# Fitting a helical minibinder to a DUF559 domain

Exposed hydrophobic side chains mixed with acidic and basic ones pose a packing problem: a binder has to cover the nonpolar surface without stranding the charges around it. The site here belongs to a DUF559 domain-containing protein from the Terrabacteria group, and the binder has 84 residues.

Target sequence: MRRKQNTPTARTMRHDPTNSEEVLWERLRNRKVAGLKFRRQHTIDRFIVDFFCAEAHLVIEVDGLIHDEPNADAERQEILETLGLRVLRFTNEQILKSLKDVVDQITQSTTPPPE

Starting binder: DRERQRALRRFVRRLFEAFRRGEGGMYGRVDRFIRRHYDDPDEGWRAFGRELDRLSRALRSREAKEQAKQLRAVVFKENIRRMQ

A model of the two together, with the target as the first chain:
């Protein structure tokens, strides 16, 4: 049963990704990645994104095992990219089993895009 | 709250009209509305984003839809900039 009717939020993401999100958050919090401030469960537009770094214009989404609606995901990503944000997506499995690689990819993406 | 939702819908409509007339200060107007009507600012920003999306989908002309996209970008890019 969904916690909120009809409308997906971060709290209604498939397979309640709290464990993998918490694992990744512990690696991001307290400016541990490139000295940058990451925020958790941050509001952008009408969305709650899993992690956000304003300085790097970077959004990180943790995908659950249950597929999000493909059209909704594409629309969400297009809106975020229109705002000048880069979006990285990781599965729960990647975070739980390949955390070092996930953090390395995030670190590489904190470099500002070329003008 | 139905009264707050009605106020939000009216505010977004008037904000869009002001934007189309070339008025500025869009971020500040949204921020003030949210602070006045919402205890949780994140709830307010999400509600604003949803209502702006509703307005955009109801617009008939491509030009007006593009202007709604531009208003969204002006407001939310400034919101992002202030987080840096």
């Amino acid at each position: 049963m969904r916690r909120k009717q009809n409308t997906p939020t971060a709290r209604t993401m498939r397979h309640d990704p709290t464990n993998s999100e918490e694992v990744l958050w512990e690696r991001l919090r307290n400016r541990k990645v490139a000295g940058l401030k990451f925020r958790r469960q941050h509001t952008i537009d009408r969305f709650i994104v899993d992690f956000f770094c304003a300085e790097a214009h970077l959004v990180i989404e943790v995908d659950g095992l249950i597929h999000d609606e493909p059209n909704a995901d594409a629309e969400r990503q297009e809106i975020l990219e229109t705002l000048g944000l880069r979006v990285l997506r990781f599965t729960n499995e990647q975070i739980l089993k390949s955390l070092k690689d996930v953090v390395d990819q995030i670190t590489q993406s904190t470099t500002p895009p070329p003008e | 709250d139905r009264e707050r939702q009605r106020a939000l819908r009216r505010f977004v409509r008037r904000l869009f009209e002001a934007f189309r007339r070339g008025e500025g200060g869009m971020y500040g107007r949204v921020d003030r509305f949210i602070r006045r009507h919402y205890d949780d600012p994140d709830e307010g920003w999400r509600a604003f984003g949803r209502e702006l999306d509703r307005l955009s989908r109801a617009l008939r002309s491509r030009e007006a839809k593009e202007q709604a996209k531009q208003l969204r970008a002006v407001v939310f890019k400034e919101n992002i900039r202030r987080m840096q």

All structures and binding outcomes here are computed predictions, not assay measurements. Each mutant is compared with its parent, the best design so far, and every replacement is in the binder.

## F76L

F76 sits in helix 4 of the starting binder, which has no reliable placement from which to read contacts. The F76L change seems to help predicted binding greatly, and the mutant becomes the parent. L76 rests against target D45 and L83, where leucine probably fits better than a bulky ring.

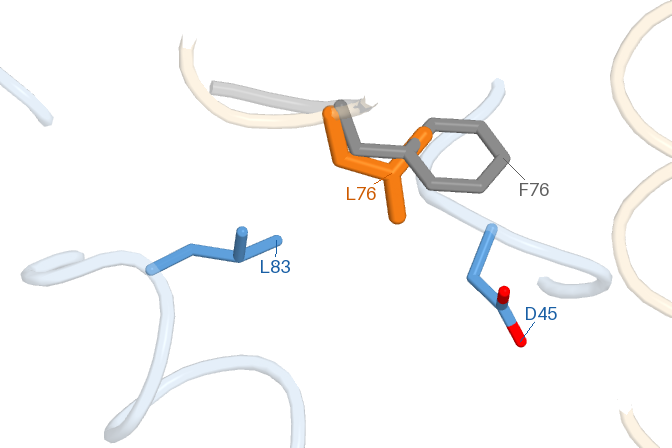
F76L beside target D45 and L83, with the old side chain gray, the new one orange and target residues blue. Dashes in these pictures mark polar contacts in a single prediction; some don't hold up in repeat predictions, and the text doesn't count them.

## D53K/S56K

In helix 3, binder D53 forms a salt bridge with target R46, while S56 has no consistent partner. The pair raises predicted affinity and is carried forward. Binder K56 now pairs with target E75, and binder R72 switches from target D45 to E75. Binder R57 loses both its bridge to E75 and its proximity to target R46. This rearrangement may outweigh any cost of placing K53 against that positive arginine.

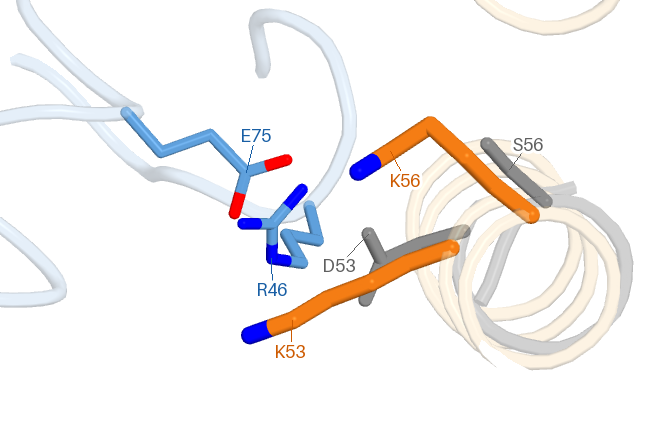
D53K/S56K with target R46 and E75.

## L76F

Phenylalanine returns in place of L76, which touches target D45 and L83. The modeled complex suggests much looser binding than the parent's. No dependable placement remains, so the new salt bridges apparently cannot compensate for the ring.

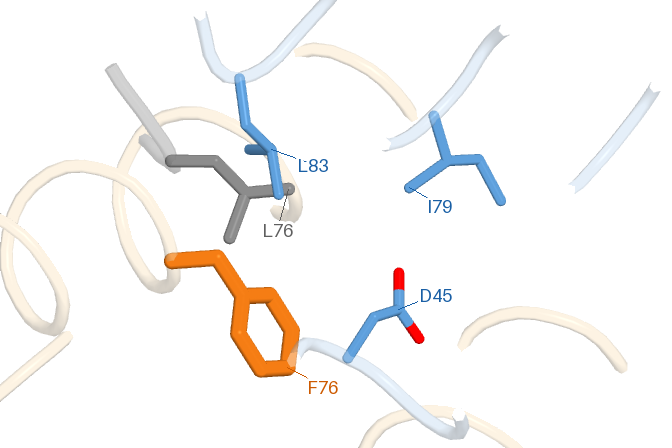
L76F with target D45, I79 and L83.

## E63R/M83D

In helix 4, binder E63 has no regular partner, while M83 lies against target R39, H42, F52 and A54. Once E63R/M83D is introduced, the predicted interaction weakens sharply and the docking becomes uncertain. A carboxylate in methionine's partly aromatic niche is the likelier cause, though this pair cannot establish that.

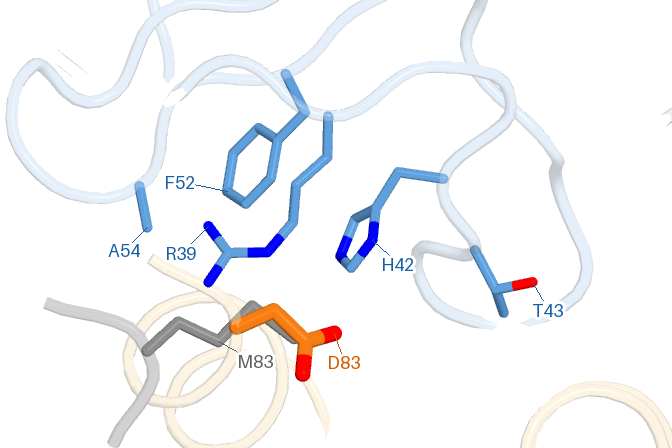
M83D, overlaid on the parent's pose, with target R39, H42, F52 and A54.

## D42N/G49A/K69R/I80M

In helix 3, D42 grazes target T43, and G49 grazes target D45 and R46. In helix 4, K69 pairs with target E78, and I80 covers target F52, L83 and L85. These replacements seem to hurt predicted binding badly, leaving no clear docking. Disturbed packing at binder position 80 is one of several possible causes.

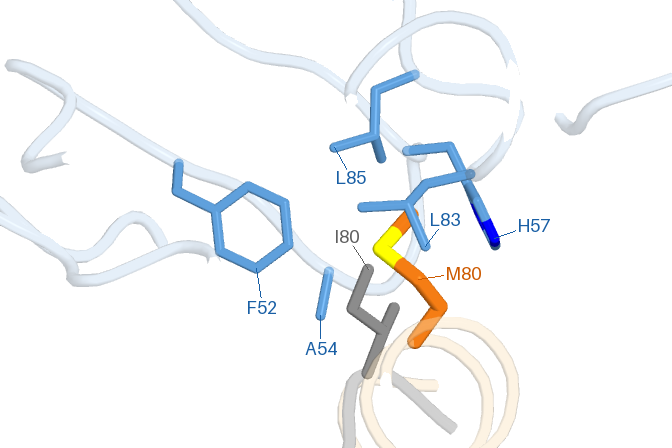
I80M, overlaid on the parent's pose, with target F52, L83 and L85.

## E17R/D42G/W45Q/N79Q

E17 in helix 1 and N79 in helix 4 make no lasting target contact. D42 brushes target T43, and W45 in helix 3 brushes target T43 and D45. The set raises predicted affinity, and all four replacements pass into the parent. Their contacts are essentially unchanged and do not explain the gain.

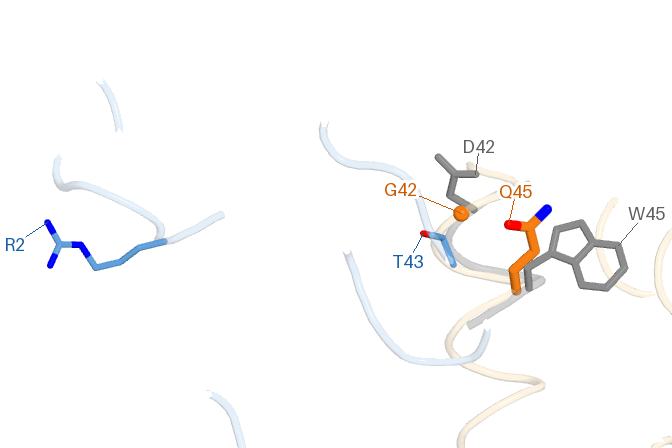
W45Q and D42G with target R2 and T43.

## K53N/I80M

Binder K53 leans on target R46, and I80 on target F52, L83 and L85. The model suggests that this mutant binds much more loosely than the parent. Both new residues keep those neighbors, and M80 also reaches target H57, but binder R72 loses its bridge to target E75. That loss or methionine's greater flexibility may contribute.

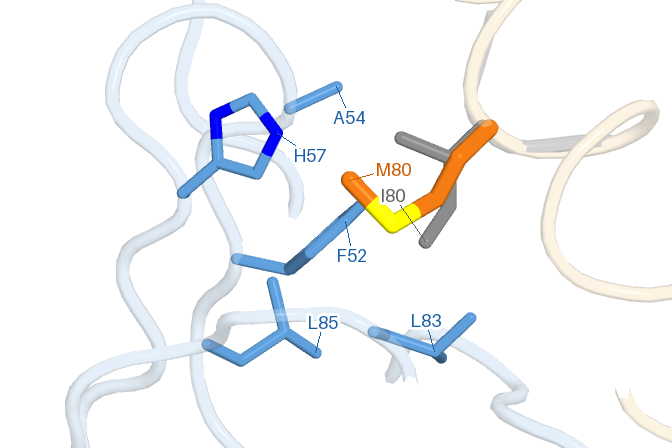
I80M with target F52, H57, L83 and L85.

## Q45A/K56Q/R72Q/L76A

Binder Q45 skims target T43 and D45, K56 and R72 pair with target E75, and L76 meets target D45 and L83. With these four replacements, the computed interaction weakens greatly and has no reliable geometry. Removing two positive charges while shrinking the leucine probably strips away several supports at once.

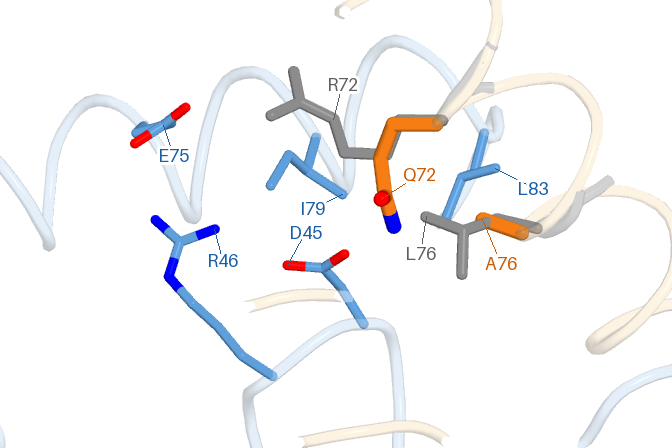
R72Q and L76A, overlaid on the parent's pose, with target D45, E75, I79 and L83.

## K77R

K77 in helix 4 makes only glancing contact with target T82 and L83. The change seems to do little to predicted binding, so the parent stays. R77 forms a hydrogen bond to the backbone of target T82, perhaps merely replacing one made with water.

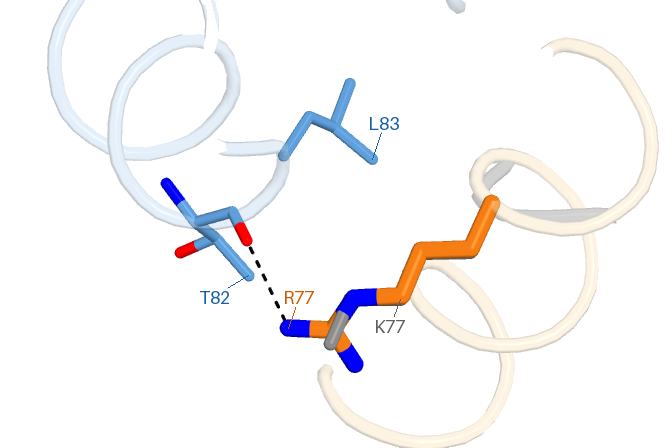
K77R with target T82 and L83.

## K56R/A73K

Binder K56 bridges to target E75, while A73 in helix 4 just reaches target T82 and L83. Together the replacements lower predicted affinity. R56 keeps the bridge and K73 rests on target T82, but binder R72 loses target E75. Either larger side chain could be disturbing that pairing.

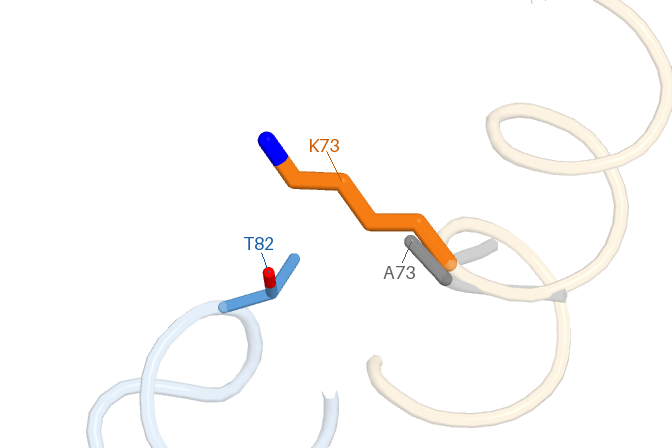
A73K with target T82.

## M83D

M83, nestled against target R39, H42 and F52, now changes alone. The modeled complex suggests far looser binding, with no trustworthy placement. This replacement therefore does harm without E63R, probably because aspartate is too short and too strongly hydrated to pack as methionine does.

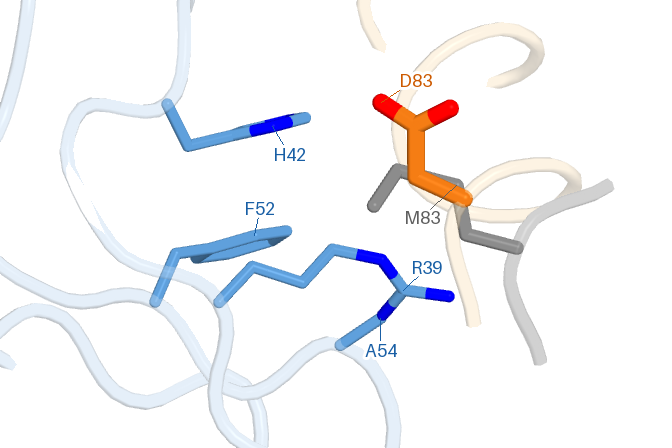
M83D, overlaid on the parent's pose, with target R39, H42, F52 and A54.

## R72H

Binder R72 pairs with target E75 and lies across target I79, close to target R46. Once histidine is introduced, the predicted interaction weakens greatly. H72 forms a hydrogen bond to target D45, but neither it nor binder K56 bridges to E75. Arginine's reach and charge appear to support both of the parent's bridges to that glutamate.

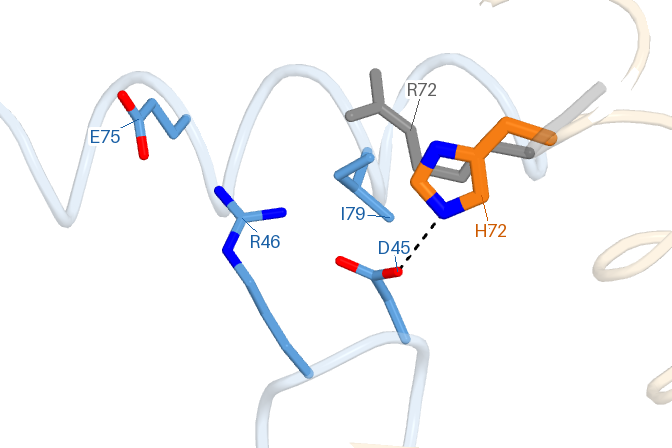
R72H with target D45, R46, E75 and I79.

## Q45L/K53M

Binder Q45 lightly touches target T43 and D45, and K53 sits against the like-charged target R46. The pair seems to hurt predicted binding. Both positions keep their neighbors, binder Q79 gains a hydrogen bond to the backbone of target T43, and binder R57 approaches target R46. The repulsion may thus have moved rather than disappeared.

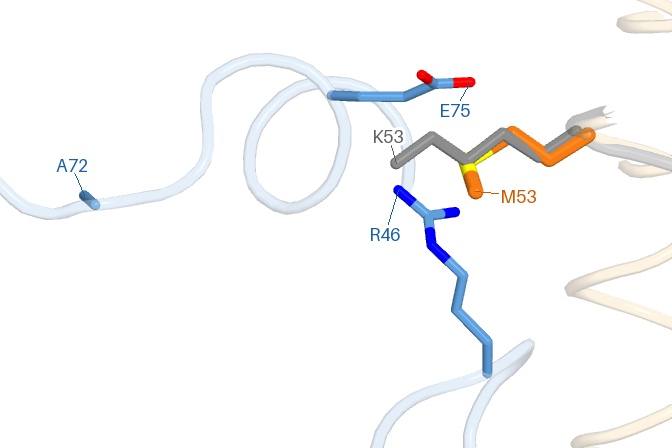
K53M with target R46, A72 and E75.

## G42S/Q45K/G49R/K56R

Along helix 3, G42, Q45 and G49 skim the stretch containing target T43, D45 and R46, while K56 pairs with target E75. This combination lowers predicted affinity steeply and leaves the binding mode unresolved. Larger side chains may crowd the helix's approach, although none is tested alone.

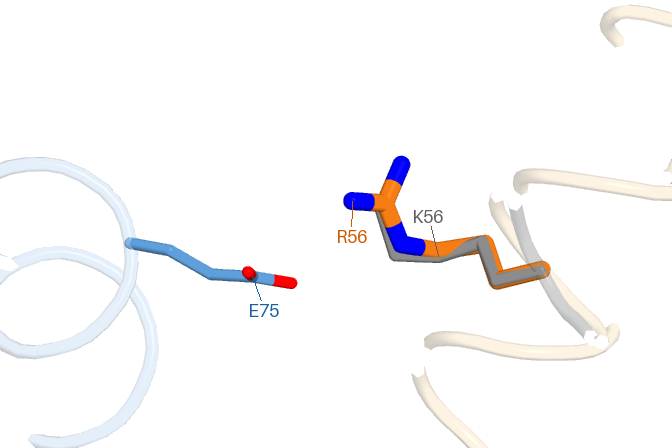
K56R, overlaid on the parent's pose, with target E75.

## G49R/Q84K

Binder G49 brushes target D45 and R46, and the terminal Q84 rests on target A54, hydrogen bonding to its backbone. The model suggests much looser binding and cannot place the mutant reliably. G49R is shared with the previous mutant, which hints at crowding or repulsion near target R46, but Q84K may also matter.

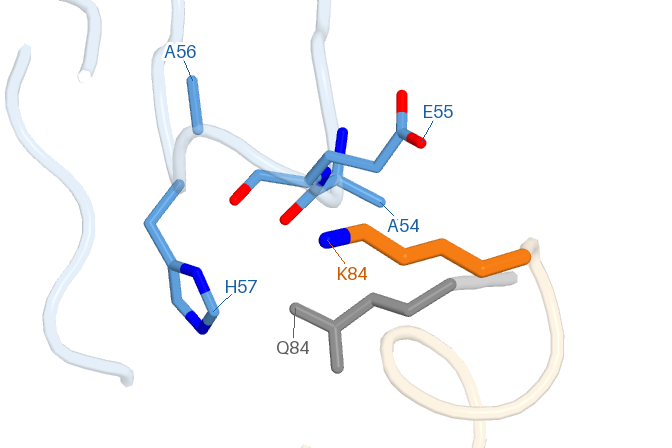
Q84K, overlaid on the parent's pose, with target A54, E55, A56 and H57.

## L76M

Methionine replaces the leucine lying against target D45 and L83. With L76M in place, the predicted interaction weakens drastically, and no convincing complex emerges. Both residues are hydrophobic and similar in volume, so leucine's branched shape is probably what suits this spot.

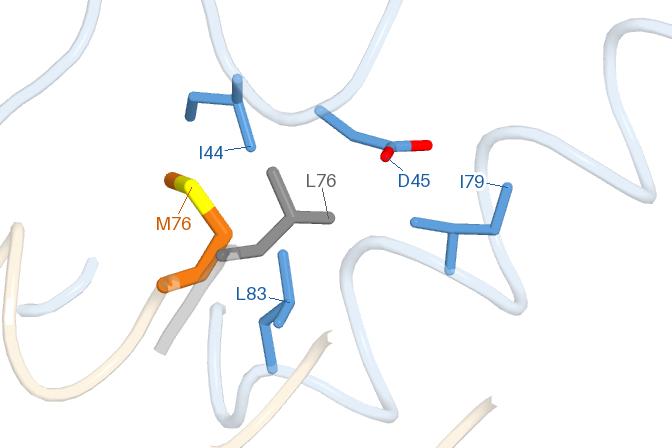
L76M with target I44, D45, I79 and L83.

## R50H/L76M/K77A/I80L

R50 in helix 3 contacts target R46. Binder L76 and I80 share target L83, and K77 grazes target T82 and L83. These changes seem to hurt predicted binding severely, leaving the placement uncertain. L76M does that alone, so little can be inferred about the other three.

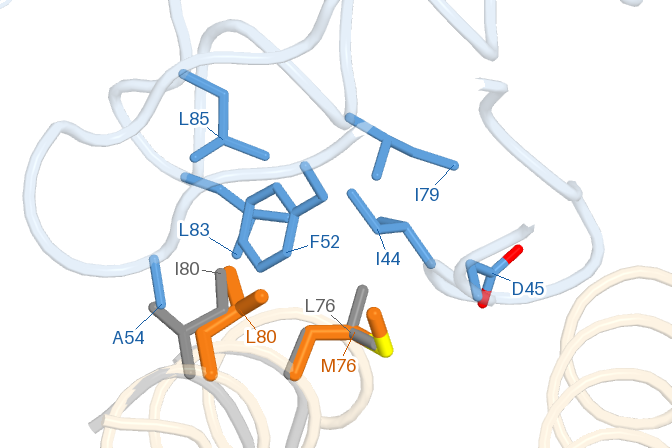
I80L and L76M, overlaid on the parent's pose, with target D45, F52, L83 and L85.

## M83R

Arginine replaces the methionine that meets target R39, H42 and F52. It lowers predicted affinity greatly, and no settled geometry remains. Repulsion from target R39 is possible, but aspartate fares badly too, so a need for nonpolar packing is the simpler inference.

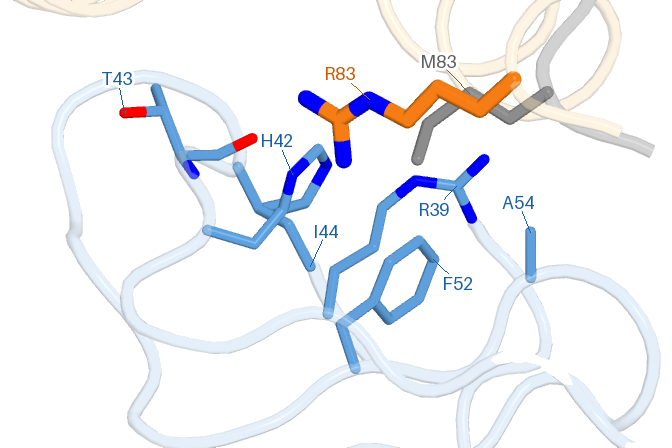
M83R, overlaid on the parent's pose, with target R39, H42 and F52.

## K53D

Binder K53, beside target R46, reverts to aspartate. The modeled complex suggests essentially unchanged binding, and the parent is retained. D53 regains its salt bridge with target R46 but sits near target E75, so attraction and repulsion may cancel. This points to S56K as the likelier source of the earlier D53K/S56K gain.

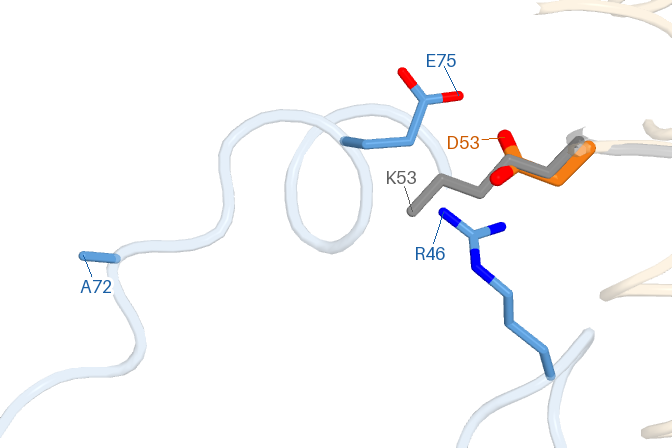
K53D with target R46, A72 and E75.

## The resulting design and the target's preferences

The best design carries E17R/D42G/W45Q/D53K/S56K/F76L/N79Q. It is predicted to bind far better than the start, through a confidently modeled interface.

Final binder: DRERQRALRRFVRRLFRAFRRGEGGMYGRVDRFIRRHYDDPGEGQRAFGRELKRLKRALRSREAKEQAKQLRAVVLKEQIRRMQ

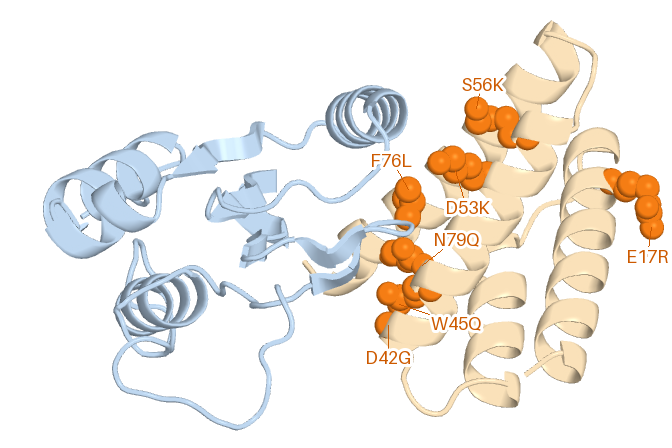
The final complex, with the target pale blue, the binder pale orange and side chains that differ from the start as orange spheres.

The predictions favor a precisely shaped hydrophobic stripe on binder helix 4. The clearest preferences are leucine at 76, against target D45 and L83, and methionine at 83, against target R39, H42 and F52. Isoleucine at 80 covers target F52, L83 and L85, though it is only ever replaced alongside other residues.

Beside that stripe, they favor long, positive side chains facing the target's glutamates: binder K56 and R72 share target E75, and K69 reaches target E78. Binder R46 hydrogen bonds to target T43, R50 lies against target R46, and Q84 engages the backbone of target A54, although the separate contributions of these three and K69 are untested.

Binder position 53 accepts lysine or aspartate, and 77 accepts lysine or arginine. The predictions disfavor phenylalanine or methionine at 76, either charge at 83 and histidine at 72. More tentatively, they argue against enlarging binder G49 or disturbing the salt bridges to target E75.